The target is a NUDIX hydrolase from Salinisphaera: MQPRFDAAFAIVLDRASRVLLCHRTDRDAWNLPGGGRAPGESPRKTLLREVAEETGLRVALARHVGRYRVPSQGVVVETWQCTVVGGNLRCSDEADRVGWFFHTALPATTLPRHVERVADALAGDPRVLRRTQ

The starting binder is a nanobody (VHH): QVQLVESGGGLVQAGDSLRLSCAASGLTSRIYTLGWFRQAPGREREFVASISRGGETPYGTDSVKGRFAISRDNAKNTMYLQMNSLKPEDTAVYYCAASLSKRHPWDYIYWGQGTQVTVSS

The predicted pose of the binder on its target:
Amino acid sequence: MQPRFDAAFAIVLDRASRVLLCHRTDRDAWNLPGGGRAPGESPRKTLLREVAEETGLRVALARHVGRYRVPSQGVVVETWQCTVVGGNLRCSDEADRVGWFFHTALPATTLPRHVERVADALAGDPRVLRRTQ
Amino acid sequence: QVQLVESGGGLVQAGDSLRLSCAASGLTSRIYTLGWFRQAPGREREFVASISRGGETPYGTDSVKGRFAISRDNAKNTMYLQMNSLKPEDTAVYYCAASLSKRHPWDYIYWGQGTQVTVSS
């Protein structure tokens, strides 16, 4: 049995170590590609599906960054570092802008919890983090 | 825009039941998830329960499982929280919240003003 999780988000890095972000259509905010688990999905399946739906990209999982509890939202979130293996970057119904950003220059409206997840991914710690956000 | 108004709070005795209502107005067709939260004095706001447009409760587990039940009437744009077997520790301001995102149904961006529930022993 897999550990319980409610959502998964991808730290997709390009060769220049820029991070892929999506601007949401429902609010003025940038966030990592990802979303909620469908019934029976592993974190891998959730990430592959959500990244493709939101951005058009196909990705491969490179490293498990961490497992995040978010009590204020009632969810447990998985975060993985990923690499692009195909597809063509595009907007979607829920992402009206997509872009690559250096971690030192993320948009000011990037969701704070997602900023922290990016920092965790790039800190160089090979261990899987367990955090409360 | 979406507006949310809670009602049904009040002062009750331990063991009593209470039903909270959350009426949504405005662009209600855009709401994907409605949720209940509560905040006791000196504590952080905590998730209670949520319900999707289709009636599913997909995210988070009710910290009051077995005692509280969430339901939704889409025709009336109203969500309910049936609270049974109330305890003094359930005393809090209860908030209704809405998420517009199918992809991030836990990301609530509209909030009501709250309704006070006080449970005396």
């Amino acid at each position: 049995m897999q550990p319980r999780f409610d959502a998964a988000f991808a730290i997709v890095l390009d060769r220049a170590s820029r991070v892929l972000l999506c601007h949401r259509t429902d609010r003025d905010a940038w966030n990592l590609p990802g979303g909620g688990r469908a019934p029976g999905e592993s974190p891998r399946k959730t990430l592959l599906r959500e990244v493709a739906e939101e951005t058009g990209l196909r990705v491969a999982l490179a490293r498990h960054v961490g497992r995040y509890r978010v009590p204020s939202q009632g969810v447990v979130v998985e975060t993985w570092q990923c690499t692009v293996v195909g597809g063509n970057l595009r907007c979607s119904d829920e992402a009206d802008r997509v872009g690559w950003f250096f971690h030192t220059a993320l948009p000011a409206t990037t969701l704070p919890r997602h900023v922290e997840r990016v920092a965790d991914a790039l800190a160089g710690d090979p261990r899987v983090l367990r955090r409360t956000q | 825009q979406v507006q949310l108004v809670e009602s049904g709070g009040g002062l009750v005795q331990a063991g009593d039941s209470l039903r909270l209502s959350c009426a949504a107005s405005g662009l209600t067709s855009r709401i994907y998830t409605l949720g209940w939260f509560r905040q006791a004095p000196g504590r952080e706001r905590e998730f209670v329960a949520s319900i999707s447009r289709g009636g599913e409760t997909p995210y988070g587990t009710d910290s009051v499982k077995g005692r509280f039940a969430i339901s939704r009437d889409n025709a009336k744009n109203t969500m309910y929280l049936q609270m049974n077997s109330l305890k003094p520790e359930d005393t809090a301001v209860y908030y209704c919240a809405a998420s517009l995102s199918k992809r991030h149904p836990w990301d609530y961006i509209y909030w009501g003003q709250g309704t006070q529930v006080t449970v005396s022993s």

Residues are numbered sequentially along each chain, not by an antibody scheme. All structures and outcomes here come from computation rather than experiment.

The target site has an acidic cluster (E50, E53, E54, D93, E94) beside a glycine stretch (G34 to G36), a largely nonpolar patch (A7, F9, V75) bordered by D6 and Q73, and a charged edge (R24, D26, R27). The starting binder engages it mainly through CDR3, with R103 in the cluster, W106 on the patch and D107 at the edge. Each design is compared with its parent, the best design so far.

## Design 1: S101R/R103N

In CDR3, S101 grazes target R24, D26 and E94, while R103 forms salt bridges with target E50, E53, E54 and E94. The pair is predicted to be neutral, and the parent stays. N103 keeps a backbone hydrogen bond to target G36 and bonds to E50, while R101 pairs with target E94 but approaches the like-charged R24. The new contacts may offset the lost salt bridges.

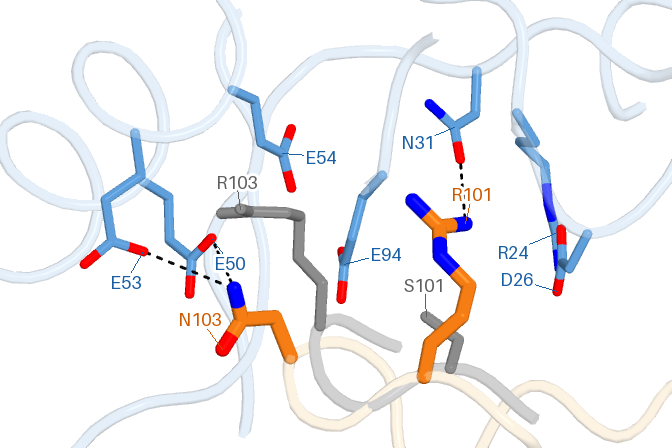
S101R/R103N with target R24, E50 and E94; old side chains are gray, new ones orange and target residues blue. In every panel, a dashed line is a polar contact in that particular model; only those that persist from model to model count as bonds in the text.

## Design 2: W106L/I109D

Binder W106 covers target A7, F9, G35, G36, Q73 and V75, and I109, also in CDR3, brushes target D26 and R27. The replacements are predicted to be strongly deleterious and are dropped. No reliable pose emerges. Leucine may be too small for the patch, or aspartate may be repelled by target D26.

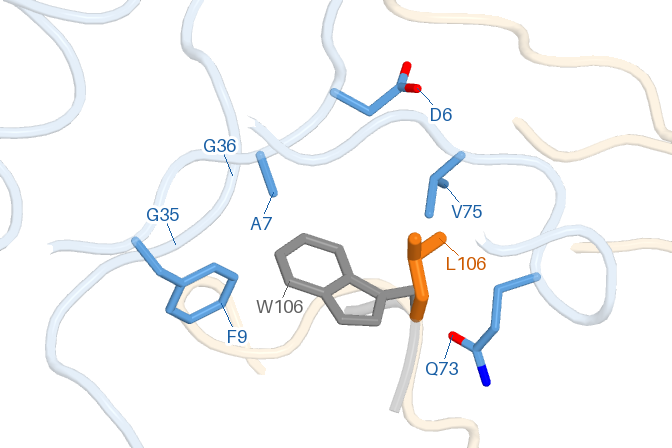
W106L with target A7, F9, Q73 and V75.

## Design 3: S101Q/D107E

Binder S101 makes only glancing contact, whereas D107 forms salt bridges with target R24 and R27. The predicted effect is neutral, leaving the parent in place. Q101 hydrogen-bonds to target D26, and E107 keeps only the bridge to target R24, so gain and loss plausibly cancel.

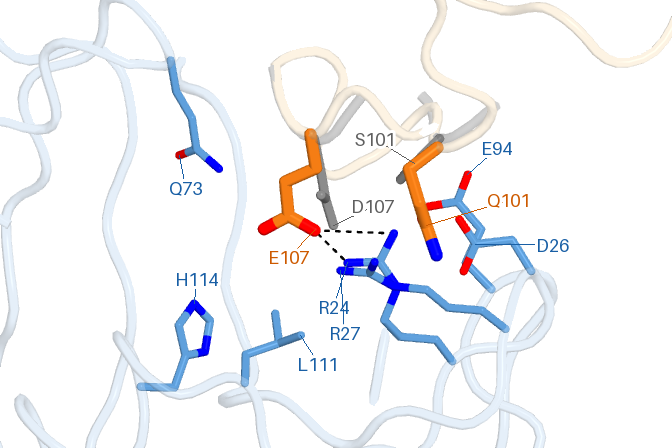
S101Q/D107E with target R24, D26, R27 and E94.

## Design 4: K102L/H104F

In CDR3, K102 scarcely reaches target E94, and H104 rests against target F9 and R24 while hydrogen-bonding to N31. This design is predicted to be deleterious and is set aside. Its pose is uncertain, but phenylalanine cannot supply histidine's hydrogen bond and leucine removes a positive charge near the acidic cluster; either could matter.

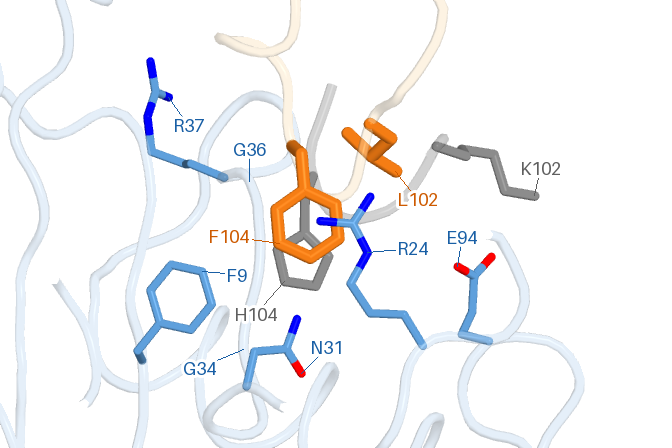
K102L/H104F with target F9, R24, N31 and E94.

## Design 5: H104Q/I109Y

Binder H104 contacts target F9, R24 and N31, and I109 lies loosely by target D26 and R27. Together the replacements are predicted to be strongly beneficial, and the design becomes the parent. Q104 retains the contact with target F9 and the bond to N31, while Y109 lies against target R27. Binder S101 and W106 gain hydrogen bonds to target E94 and Q73 respectively, although framework F47 loses its contacts. A flexible polar residue at 104 and fuller packing at 109 may seat the loop better.

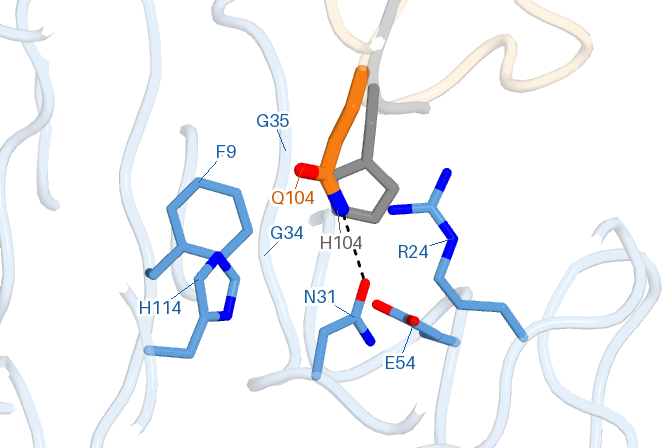
H104Q with target F9, R24 and N31.

## Design 6: R103H/W106F

In this parent, R103 forms salt bridges with target E54 and E94, and W106 contacts target A7, G36, Q73 and V75. The pair is predicted to be beneficial and is carried forward. The pose shifts: H103 sits among the target glutamates, hydrogen-bonding to E50 and the G34 backbone, and F106 meets target D6, A7, Q73 and V75. Binder F47 regains target Q73 and G74, and binder Y59 reaches target R4. The smaller side chains may let more of the nanobody settle against the surface.

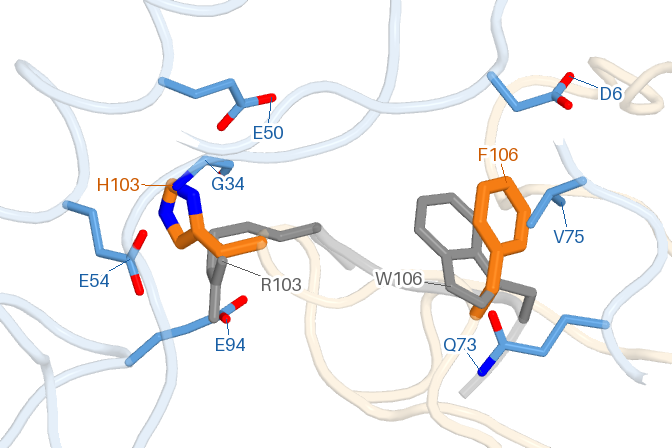
R103H/W106F with target D6, G34, E50, Q73 and V75.

## Design 7: P58S/P105T

P58 in CDR2 rests on target D6, and P105 in CDR3 on target G35. Replacing both is predicted to be strongly deleterious, so the prolines stay. Neither new residue holds a lasting contact, and binder K102 trades its salt bridge with target E50 for one with D93. The prolines probably provide loop rigidity as well as packing, though their shares cannot be separated.

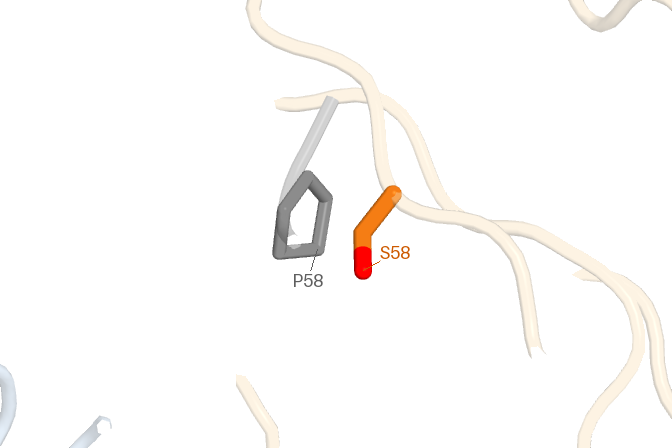
P58S, with the old binder overlaid on the new pose and no target residue near enough to draw.

## Design 8: Y59R/K102E

Y59 in CDR2 touches target R4 and makes a backbone hydrogen bond to D6; binder K102 pairs with target E50 and E53, close to the like-charged R49. The result is predicted to be neutral, and the parent is retained. R59 forms a salt bridge with target D6, while E102 keeps the backbone bond to target E94 despite their shared charge. The new bridge and relief from target R49 may compensate for the charge reversal.

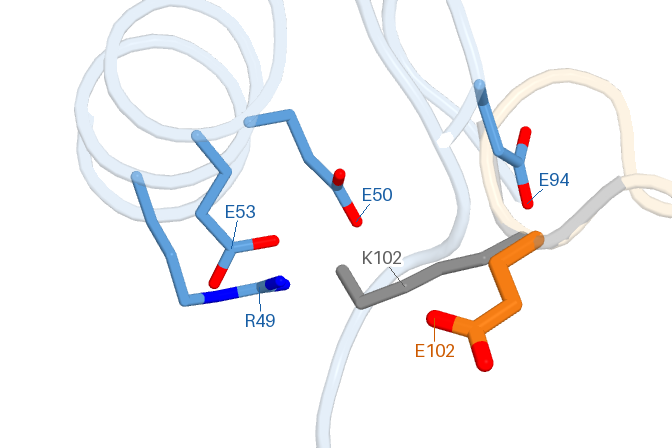
K102E with target R49, E50, E53 and E94.

## Design 9: Y59L/Y109R

Binder Y59 contacts target R4 and D6, and Y109 lies against target R27. Exchanging these tyrosines is predicted to be neutral, and neither replacement is kept. L59 has no persistent contact, and R109 only skims target D26 and R27. Both rings appear dispensable here; the contacts do not explain why their loss costs so little.

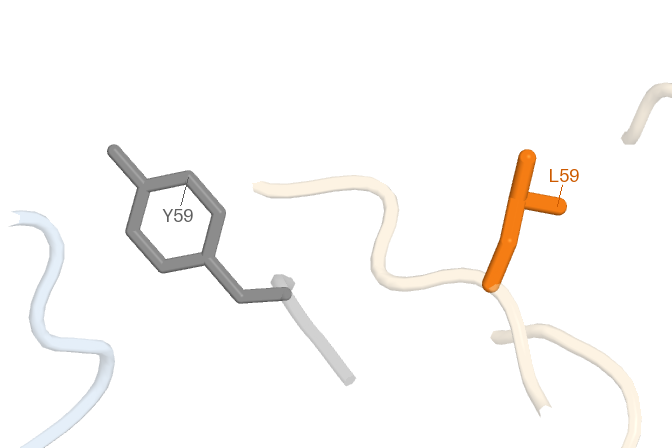
Y59L, with the old binder overlaid on the new pose and no target residue within drawing range.

## Design 10: E56Y/L100Y

E56 in CDR2 leans on target P39, and L100 in CDR3 grazes target D26 and E94. The design is predicted to be strongly deleterious and is discarded. Y56 hydrogen-bonds to target R4 and D6, and Y100 meets target D26. However, binder Y59 loses target R4, and H103 loses packing against target E50 and E53. The bulky rings may gain peripheral contacts at the expense of central ones.

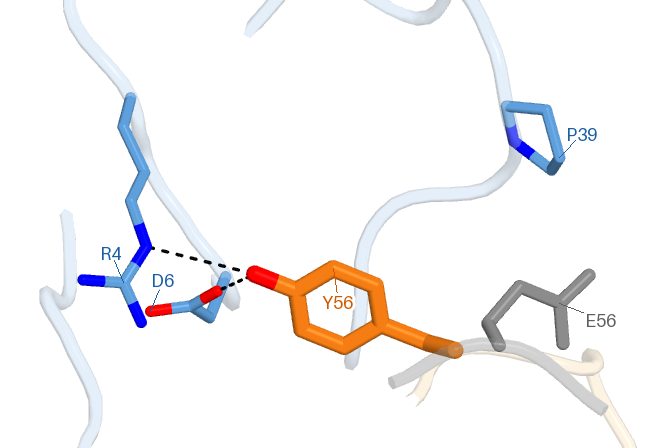
E56Y with target R4, D6 and P39.

## Design 11: K102R/Y109L

Binder K102 bridges target E50 and E53 near R49, and Y109 contacts target R27. These replacements are predicted to be beneficial and define the new parent. R102 pairs with target E53 and D93, clear of R49, and L109 packs against both target D26 and R27. Binder E56 gains a salt bridge to target R37, and H103 a hydrogen bond to target E54. Arginine's reach may place the charge more favorably, though leucine could also contribute.

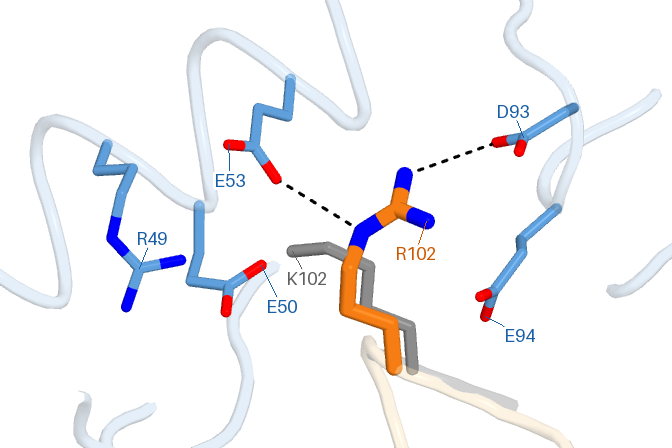
K102R with target R49, E50, E53 and D93.

## Design 12: S101P/R102T

Binder S101 hydrogen-bonds to target E94, as does the backbone of R102, whose side chain bridges target E53 and D93. A strongly deleterious effect is predicted, and the parent stands. No dependable pose is found. Proline removes a hydroxyl and may distort the loop, while threonine cannot form salt bridges.

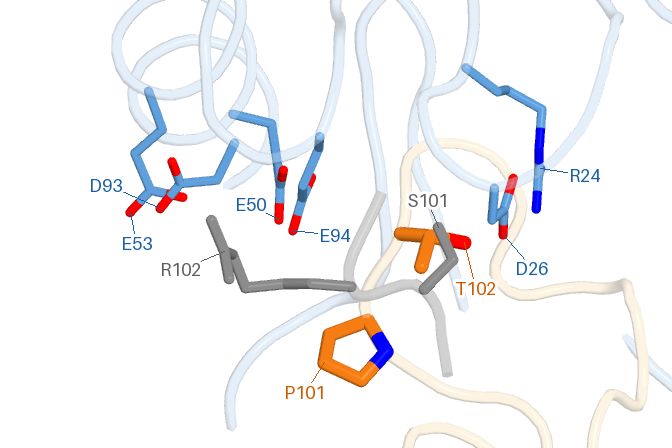
S101P/R102T with target E53, D93 and E94.

## Design 13: H103R/L109G

Binder H103 hydrogen-bonds to target G34, E50 and E54, and L109 covers target D26 and R27. The combination is predicted to be strongly deleterious and is rejected. R103 forms salt bridges with target E50, E54 and E94 but lacks the G34 bond, and G109 loses contact. Since arginine also occupies 103 in earlier parents, the cost may reflect a poorer fit in this pose, glycine's missing side chain, or both.

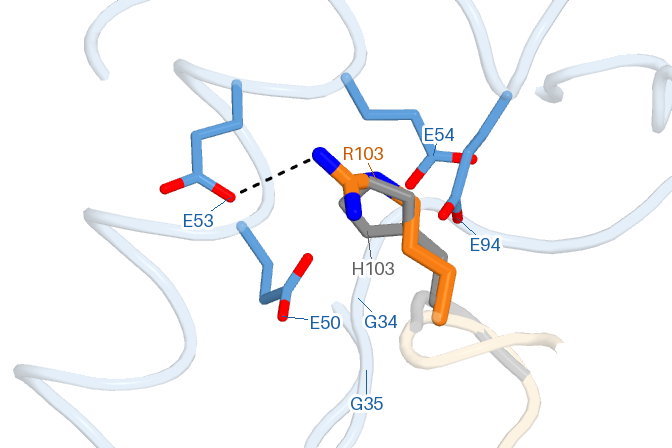
H103R with target G34, E50, E54 and E94.

## Design 14: P58A/R102H

Binder P58 sits against target D6 and V75, and R102 pairs with target E53 and D93. This pair is predicted to be deleterious and is not adopted. A58 merely brushes target G74, H102 keeps only the backbone bond to target E94, and binder Y59 loses target R4 and D6. Looser CDR2 packing and the lost salt bridges are both plausible causes.

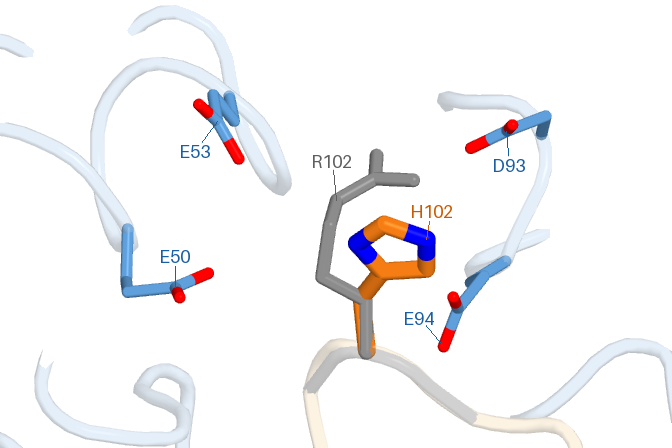
R102H with target E53, D93 and E94.

## Design 15: P58Y/R102Y

Tyrosines replace binder P58, on target D6 and V75, and binder R102, at target E53 and D93. The change is predicted to be strongly deleterious, and the parent remains. With no trustworthy pose the cause is uncertain, but crowding at 58 and loss of charge at 102 are candidates.

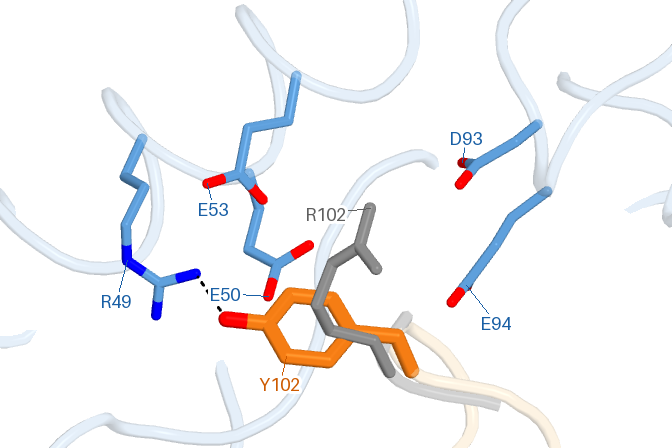
R102Y with target R49, E53, D93 and E94.

## Final design and target preferences

The best overall is design 11, which carries K102R/R103H/H104Q/W106F/I109L, a set predicted to be strongly beneficial relative to the start, with a confidently modelled interface.

Its sequence is: QVQLVESGGGLVQAGDSLRLSCAASGLTSRIYTLGWFRQAPGREREFVASISRGGETPYGTDSVKGRFAISRDNAKNTMYLQMNSLKPEDTAVYYCAASLSRHQPFDYLYWGQGTQVTVSS

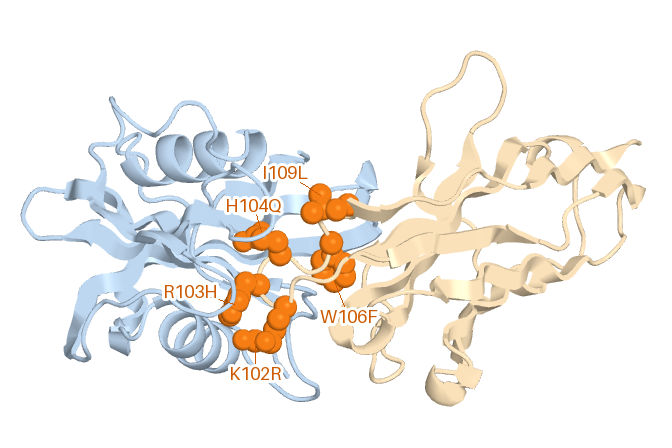
The final complex, with the target pale blue, the binder pale orange and side chains that differ from the start as orange spheres.

Because replacements come in pairs, preferences at single positions are inferences. At the acidic cluster, the predictions favor hydrogen-bond donors and a long cation: binder S101, H103 and R102. Charge alone is not decisive, since N103 and E102 each occur in neutral designs. They also favor polar Q104 beside target F9 and N31, aromatic F106 against target Q73 and V75, acidic D107 facing target R24 and R27, and a packing residue such as leucine at 109. Binder F47, E56, P58 and P105 support this core, while 59 tolerates change.

The predictions argue against replacing the binder's prolines at 58 and 105, adding proline at 101, or placing bulky rings at 56 and 100. Uncharged residues at 102, phenylalanine at 104, leucine at 106, and glycine or aspartate at 109 likewise appear only in designs predicted to be deleterious.